A nanobody against a cyanobacterial RelE/ParE toxin

A lone tyrosine stands out on the largely helical site considered here, beside a strip of aliphatic side chains and a few acidic ones. It belongs to our target, a RelE/ParE family toxin of a type II toxin-antitoxin system from Cyanobacteriota. Every structure and binding effect below is computed, and none is measured.

Target: MPKLNKRAVVIQDLIDIATYISQDNLDAGDRFLYAVEATFQQIAKLPGIGRFSGFTHPRLTQVRQFPVKGFKNYLIYYQVQEDIIDIMHVFQGSQNIPTILQQELKEEDQE

Starting nanobody: EVQLVESGGGLVQAGGSLRLSCVASGITLSNRILAWYRQPPGNERDWVATIFLEWTVYADSVKGRFTVSRDNAKNTLYLQMNSLEPEDTATYYCWDRRNNIWGQGTLVTVSS

Residues are numbered sequentially along each chain, without an antibody numbering scheme. Every substitution is in the binder, and each candidate is compared with the reference, the best design up to that point.

1. In the computational model, does R97Q tighten or loosen the complex? Prediction: it tightens it. In CDR3, the arginine packs against target I15 and A18 and hydrogen-bonds to S22 and the A18 backbone. Glutamine keeps the A18 packing and hydrogen-bonds to target T19 instead. A shorter, neutral polar group plausibly suits this uncharged stretch of helix better. R97Q enters the reference.

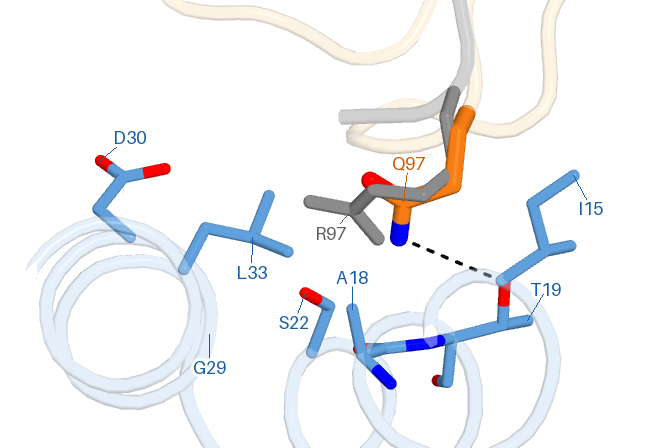
R97Q near target I15, A18, T19 and S22, with the old side chain gray, the new one orange and target residues blue. These views use one predicted model apiece and draw its polar contacts as dashes; the discussion ignores those that don't recur across predictions.

2. Does F52L hurt binding? Prediction: yes, it does. The CDR2 phenylalanine rests on target L14 and L33. Leucine keeps target L33 but trades L14 for I11, and binder I33 loses L14 as well. A smaller aliphatic group may fill this hydrophobic patch less well than a flat ring. F52 stays.

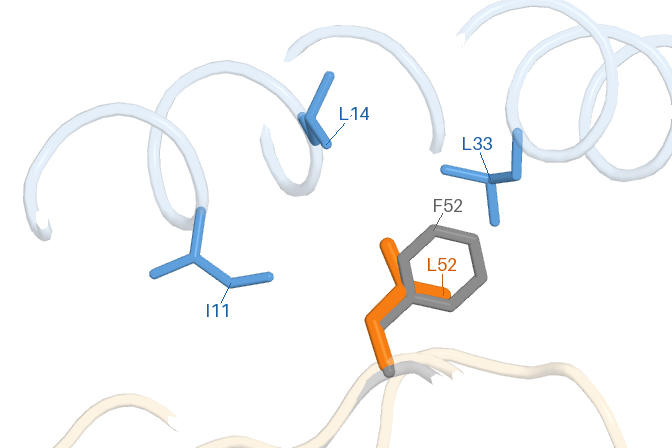
F52L with target I11, L14 and L33.

3. What happens to binding if we go with F52M/R98L? Prediction: it gets much weaker. No reliable pose emerges, so we can only ask what is removed: the ring against target L14 and L33, and a CDR3 arginine that packs on target L26 and D30 and forms salt bridges with D27 and D30. Either loss could matter, and we keep neither substitution.

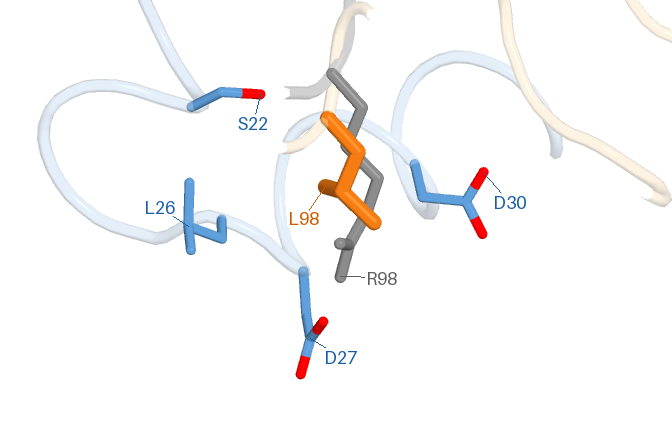
R98L with target S22, L26, D27 and D30.

4. Will the target be bound less tightly after I33W? Prediction: yes, far less tightly. The CDR1 isoleucine sits against target L14, I15 and L33. Tryptophan keeps target L33 but otherwise meets A18, T19 and G29, and the whole pose shifts, with binder T50 leaving target I11 and binder W55 leaving V10. The indole is probably too bulky for this space. The reference stands.

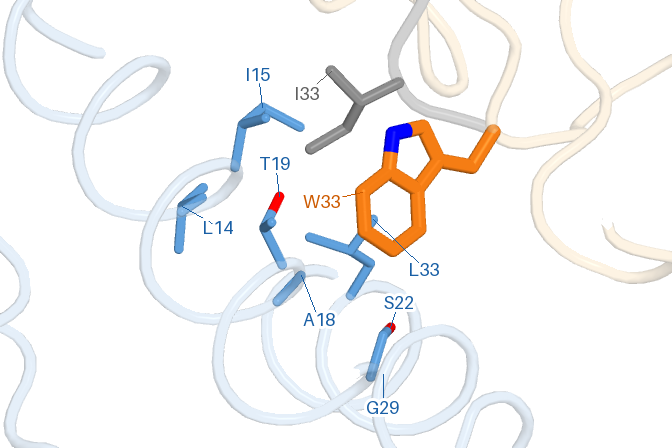
I33W among target L14, I15, A18, T19, G29 and L33.

5. What is the verdict on L53I/W95R/N99S? Prediction: strongly detrimental. In the reference, binder L53 leans on target E37, W95 covers target I15, and N99 only grazes target L26. The candidate cannot be placed with confidence. Putting a charge against hydrophobic I15 is a plausible culprit, but the three effects cannot be separated, and all three substitutions are dropped.

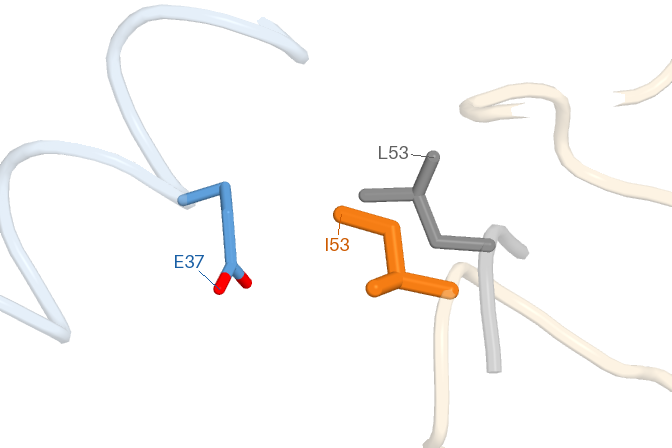
L53I beside target E37.

6. Which way does affinity move with I33L/E54D/Q97F? Prediction: it stays about where it is. Binder L33 keeps target I15 and L33 but loses L14. Binder D54 brings a like charge near target E37, where the glutamate has no steady contact. F97 exchanges the hydrogen bond to target T19 for packing on T19 and L33, while binder F52 and L53 gain target Y34. Gains and losses may cancel, and the reference is unchanged.

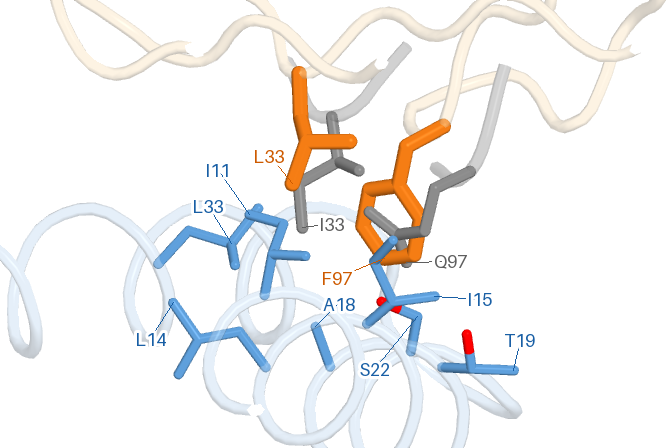
Q97F and I33L with target L14, I15, A18, T19 and L33.

7. In the model, does F52I tighten or loosen the complex? Prediction: it loosens it. Isoleucine keeps target L14 and picks up I11 but lets go of target L33. Nearby, binder W55 gains target F40 and loses V10, binder W95 loses I15, and binder I33 loses L14. As with leucine, hydrophobicity alone seems not to replace the ring, so F52 remains.

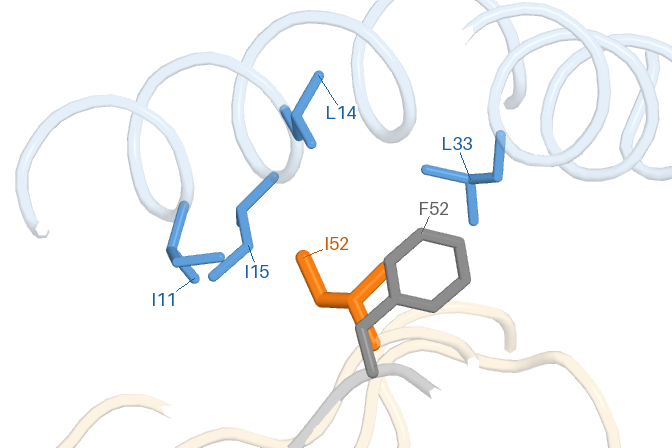
F52I with target I11, L14, I15 and L33.

8. Does V57I/Q97R hurt binding? Prediction: yes, severely, and no dependable pose is found. In the reference, V57 of CDR2 packs against target A8 and I11, and Q97 bonds to target T19. Restoring arginine makes this the starting design plus V57I. Since that design has a defined pose, we may suspect that the larger isoleucine fits poorly. Neither substitution is kept.

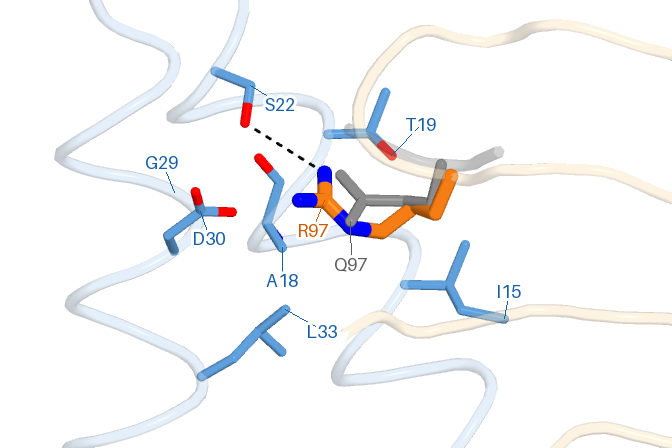
Q97R near target I15, A18, T19 and S22.

9. What happens to binding with F52Y? Prediction: it is roughly unchanged. Tyrosine only brushes target I11 and L33, where phenylalanine packs on L14 and L33. Binder N31 also loses its hold on target Y34, and binder I33 its contact with L14. These losses do not explain the even outcome, though it fits a preference for an aromatic ring here. We stay with F52.

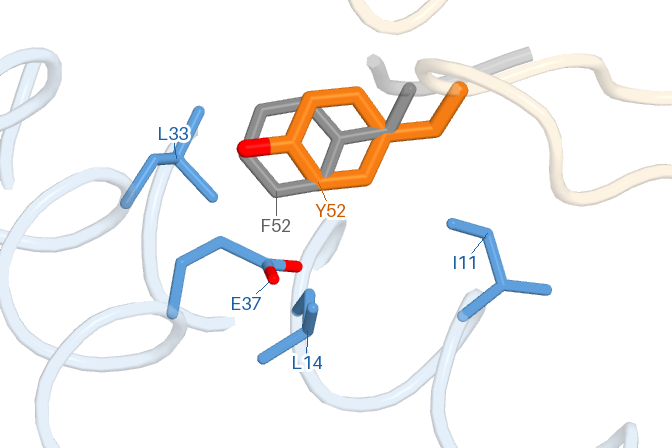
F52Y with target I11, L14, L33 and E37.

10. Will the target be bound less tightly after N31D/I33L/L34N? Prediction: no, more tightly. In CDR1, D31 packs on target Y34 as asparagine does, but hydrogen-bonds to it through the backbone. Binder L33 keeps target I15 and L33 while losing L14, and position 34 has no steady contact before or after. Binder R32 gains a salt bridge with target D30, framework W47 reaches target I11, and Q97 switches its hydrogen bond from target T19 to S22. The benefit may come from this resettling, with no single substitution isolated. All three enter the reference.

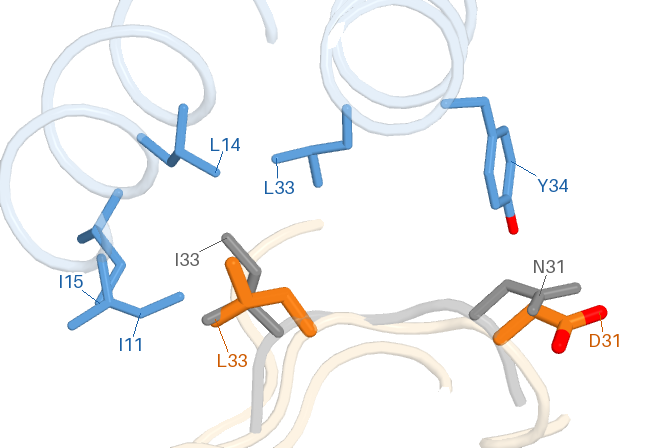
I33L and N31D with target L14, I15, L33 and Y34.

11. What is the verdict on Q97Y? Prediction: detrimental. Glutamine now packs on target A18 and hydrogen-bonds to both its backbone and S22. Tyrosine keeps the A18 contacts and adds target L33, but loses S22. The extra packing apparently does not repay the loss of a compact, well-placed amide. Q97 is retained.

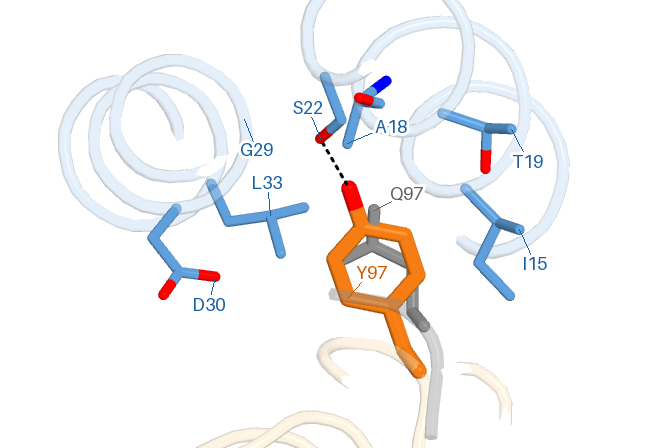
Q97Y near target A18, S22 and L33.

12. Which direction does affinity move with L33F/V57T? Prediction: sharply downward. Binder F33 adds target I11 and L14 to the leucine's contacts, and T57 touches target A8 and I11 just as valine does. Yet binder D31 loses its backbone bond to target Y34, W47 loses I11, and W55 loses V10. The ring may crowd its neighbors, or the hydroxyl may sit badly on a nonpolar surface. Both are set aside.

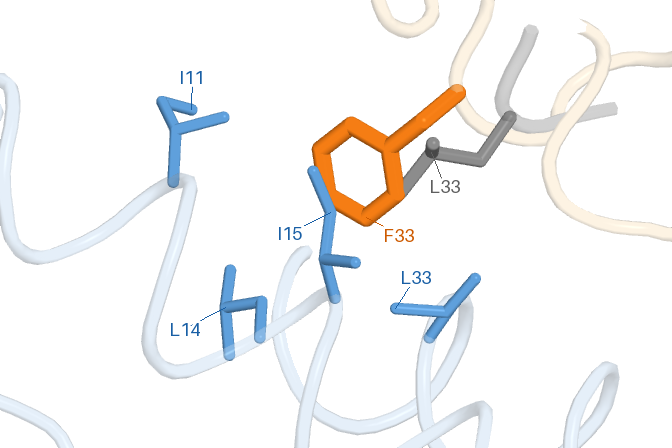
L33F among target I11, L14, I15 and L33.

13. In the model, does D31S/R98K tighten or loosen the complex? Prediction: it loosens it. S31 preserves the packing and backbone bond to target Y34. K98 keeps its contacts with target D30 but loses D27 and L26. Arginine's broad guanidinium can span two carboxylates more readily than lysine's amine, a likely explanation, although D31S may contribute. The reference keeps D31 and R98.

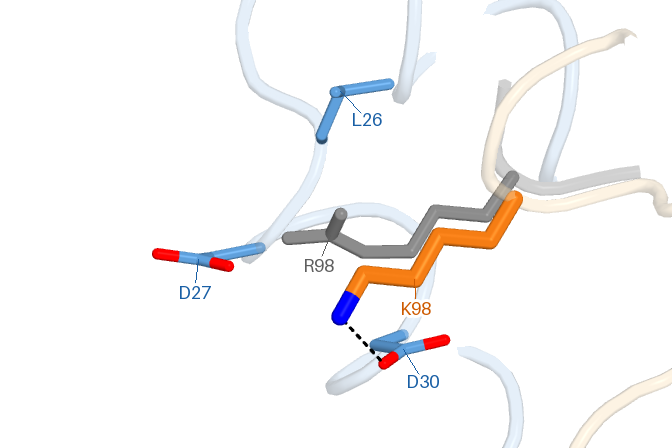
R98K with target L26, D27 and D30.

14. Does R32K/T50A hurt binding? Prediction: no, it helps. In CDR1, K32 gives up the arginine's salt bridge to target D30 and only skims D30 and Y34. In CDR2, A50 packs on target I11 as threonine does, and binder L33 now reaches I11 too. A smaller, nonpolar residue at 50 may let that cluster close up, but neither substitution is tested alone. Both join the reference.

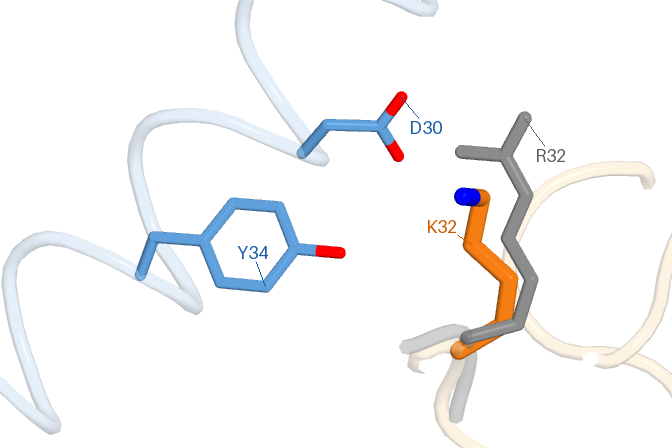
R32K near target D30 and Y34.

15. What happens to binding if we go with Q97M? Prediction: it gets much weaker. Methionine packs on target I15, A18 and L33, but cannot make glutamine's hydrogen bonds to S22 and the A18 backbone. Even a new salt bridge from binder K32 to target D30 does not compensate. With side chains of similar size, the loss of polar bonding is the likely cause. Q97 stays.

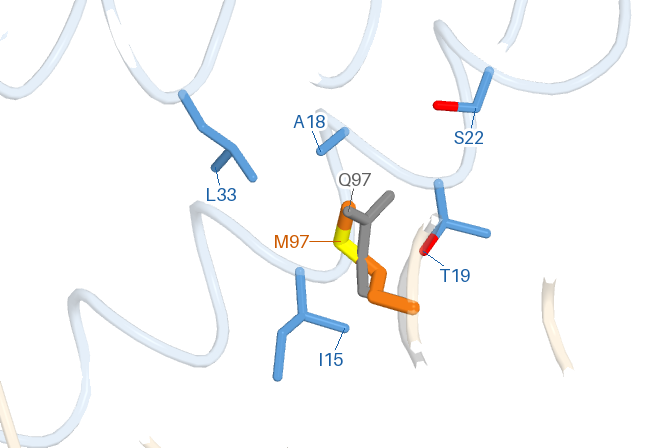
Q97M with target I15, A18, S22 and L33.

16. Will the target be bound less tightly after N100S? Prediction: no, about equally tightly. Asparagine and serine both make only glancing contact with target T19. This CDR3 position seems to lie at the rim, where exchanging small polar residues matters little. The reference keeps N100.

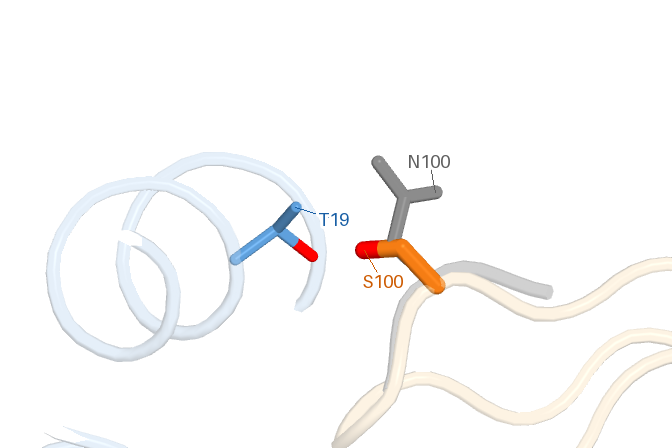
N100S beside target T19.

17. What is the verdict on V57G? Prediction: strongly detrimental. Valine covers target A8 and I11, whereas glycine hardly reaches I11 and leaves A8 altogether. Binder L33 also loses I11, although W55 gains target F40. Removing the side chain probably opens a gap in the hydrophobic cluster and may make the backbone more flexible. V57 remains.

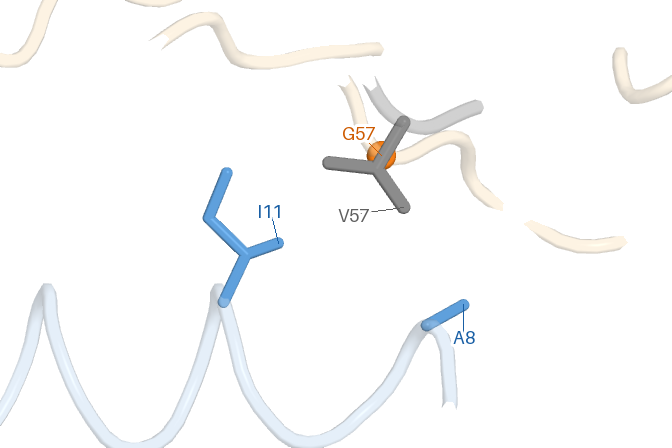
V57G with target A8 and I11.

18. Which way does affinity move with K32S/R98T/N99G? Prediction: steeply downward, with no trustworthy pose. Binder K32 and N99 touch the target only lightly in the reference, whereas R98 pairs with target D27 and D30. Losing those salt bridges is the natural suspect, though it is not tested in isolation. Nothing is carried forward.

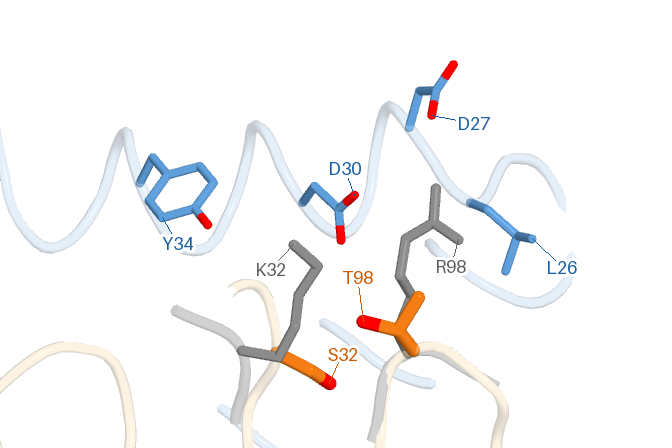
R98T and K32S, laid onto the reference pose, with target L26, D27, D30 and Y34.

19. In the model, does D31G/K32G/Q97M tighten or loosen the complex? Prediction: it loosens it greatly. G31 keeps the backbone bond to target Y34 but loses the packing, and G32 has no steady contact. M97 packs on target A18 and L33 without glutamine's hydrogen bonds, and binder R98 slips off target L26. Q97M alone already brings a large predicted loss, so the glycines' share is unclear. The reference stands.

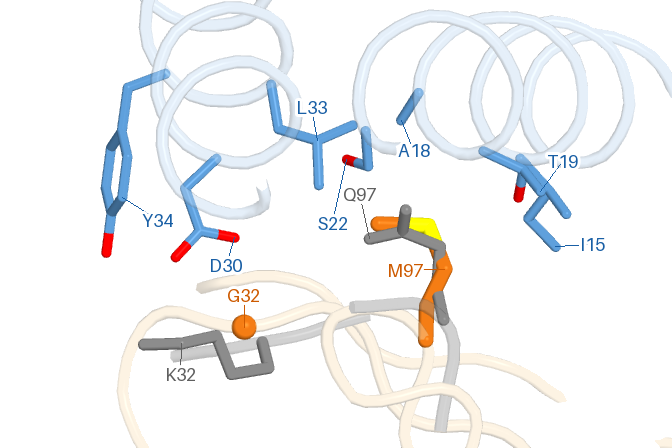
Q97M and K32G with target A18, S22, D30, L33 and Y34.

The best design overall is candidate 14, which carries N31D/R32K/I33L/L34N/T50A/R97Q. It is predicted to bind far better than the starting nanobody, and its interface is modelled with confidence.

Final nanobody: EVQLVESGGGLVQAGGSLRLSCVASGITLSDKLNAWYRQPPGNERDWVAAIFLEWTVYADSVKGRFTVSRDNAKNTLYLQMNSLEPEDTATYYCWDQRNNIWGQGTLVTVSS

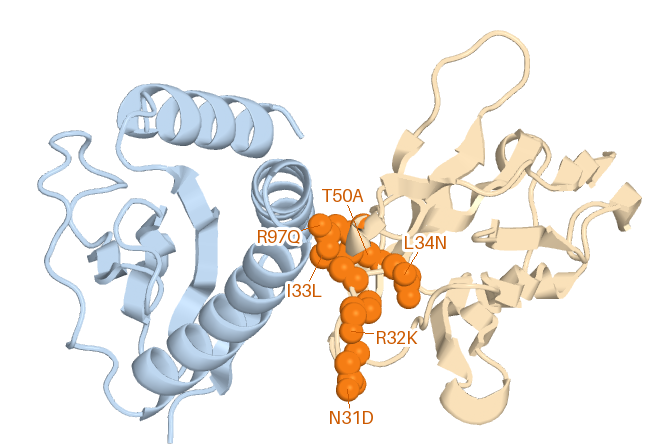
The whole final complex, with the target pale blue, the binder pale orange and side chains that differ from the start as orange spheres.

So what does this target want? The predictions favor a closely fitted hydrophobic center. Binder L33, W47, A50, W55 and V57 gather around target I11, while binder W95 covers I15. Position 33 does best with a medium aliphatic side chain, position 52 with an aromatic ring near target L33, and position 57 with valine. Binder D31, F52 and L53 meet target Y34, and the hydrogen bond from position 31 uses the backbone.

Beside that center, the predictions favor specific polar partners: glutamine at binder 97 for target S22 and the A18 backbone, and arginine at binder 98 for target D27 and D30. The salt bridge from binder position 32 appears dispensable, and position 100 tolerates serine.

The models argue against bulky aromatics at binder 33, leucine or isoleucine at 52, glycine at 57, and arginine, tyrosine or methionine in place of Q97. Every candidate that replaces R98 is also predicted to bind more weakly, though each carries other substitutions. Added packing is no guarantee of a predicted gain when it displaces neighbors or costs a hydrogen bond.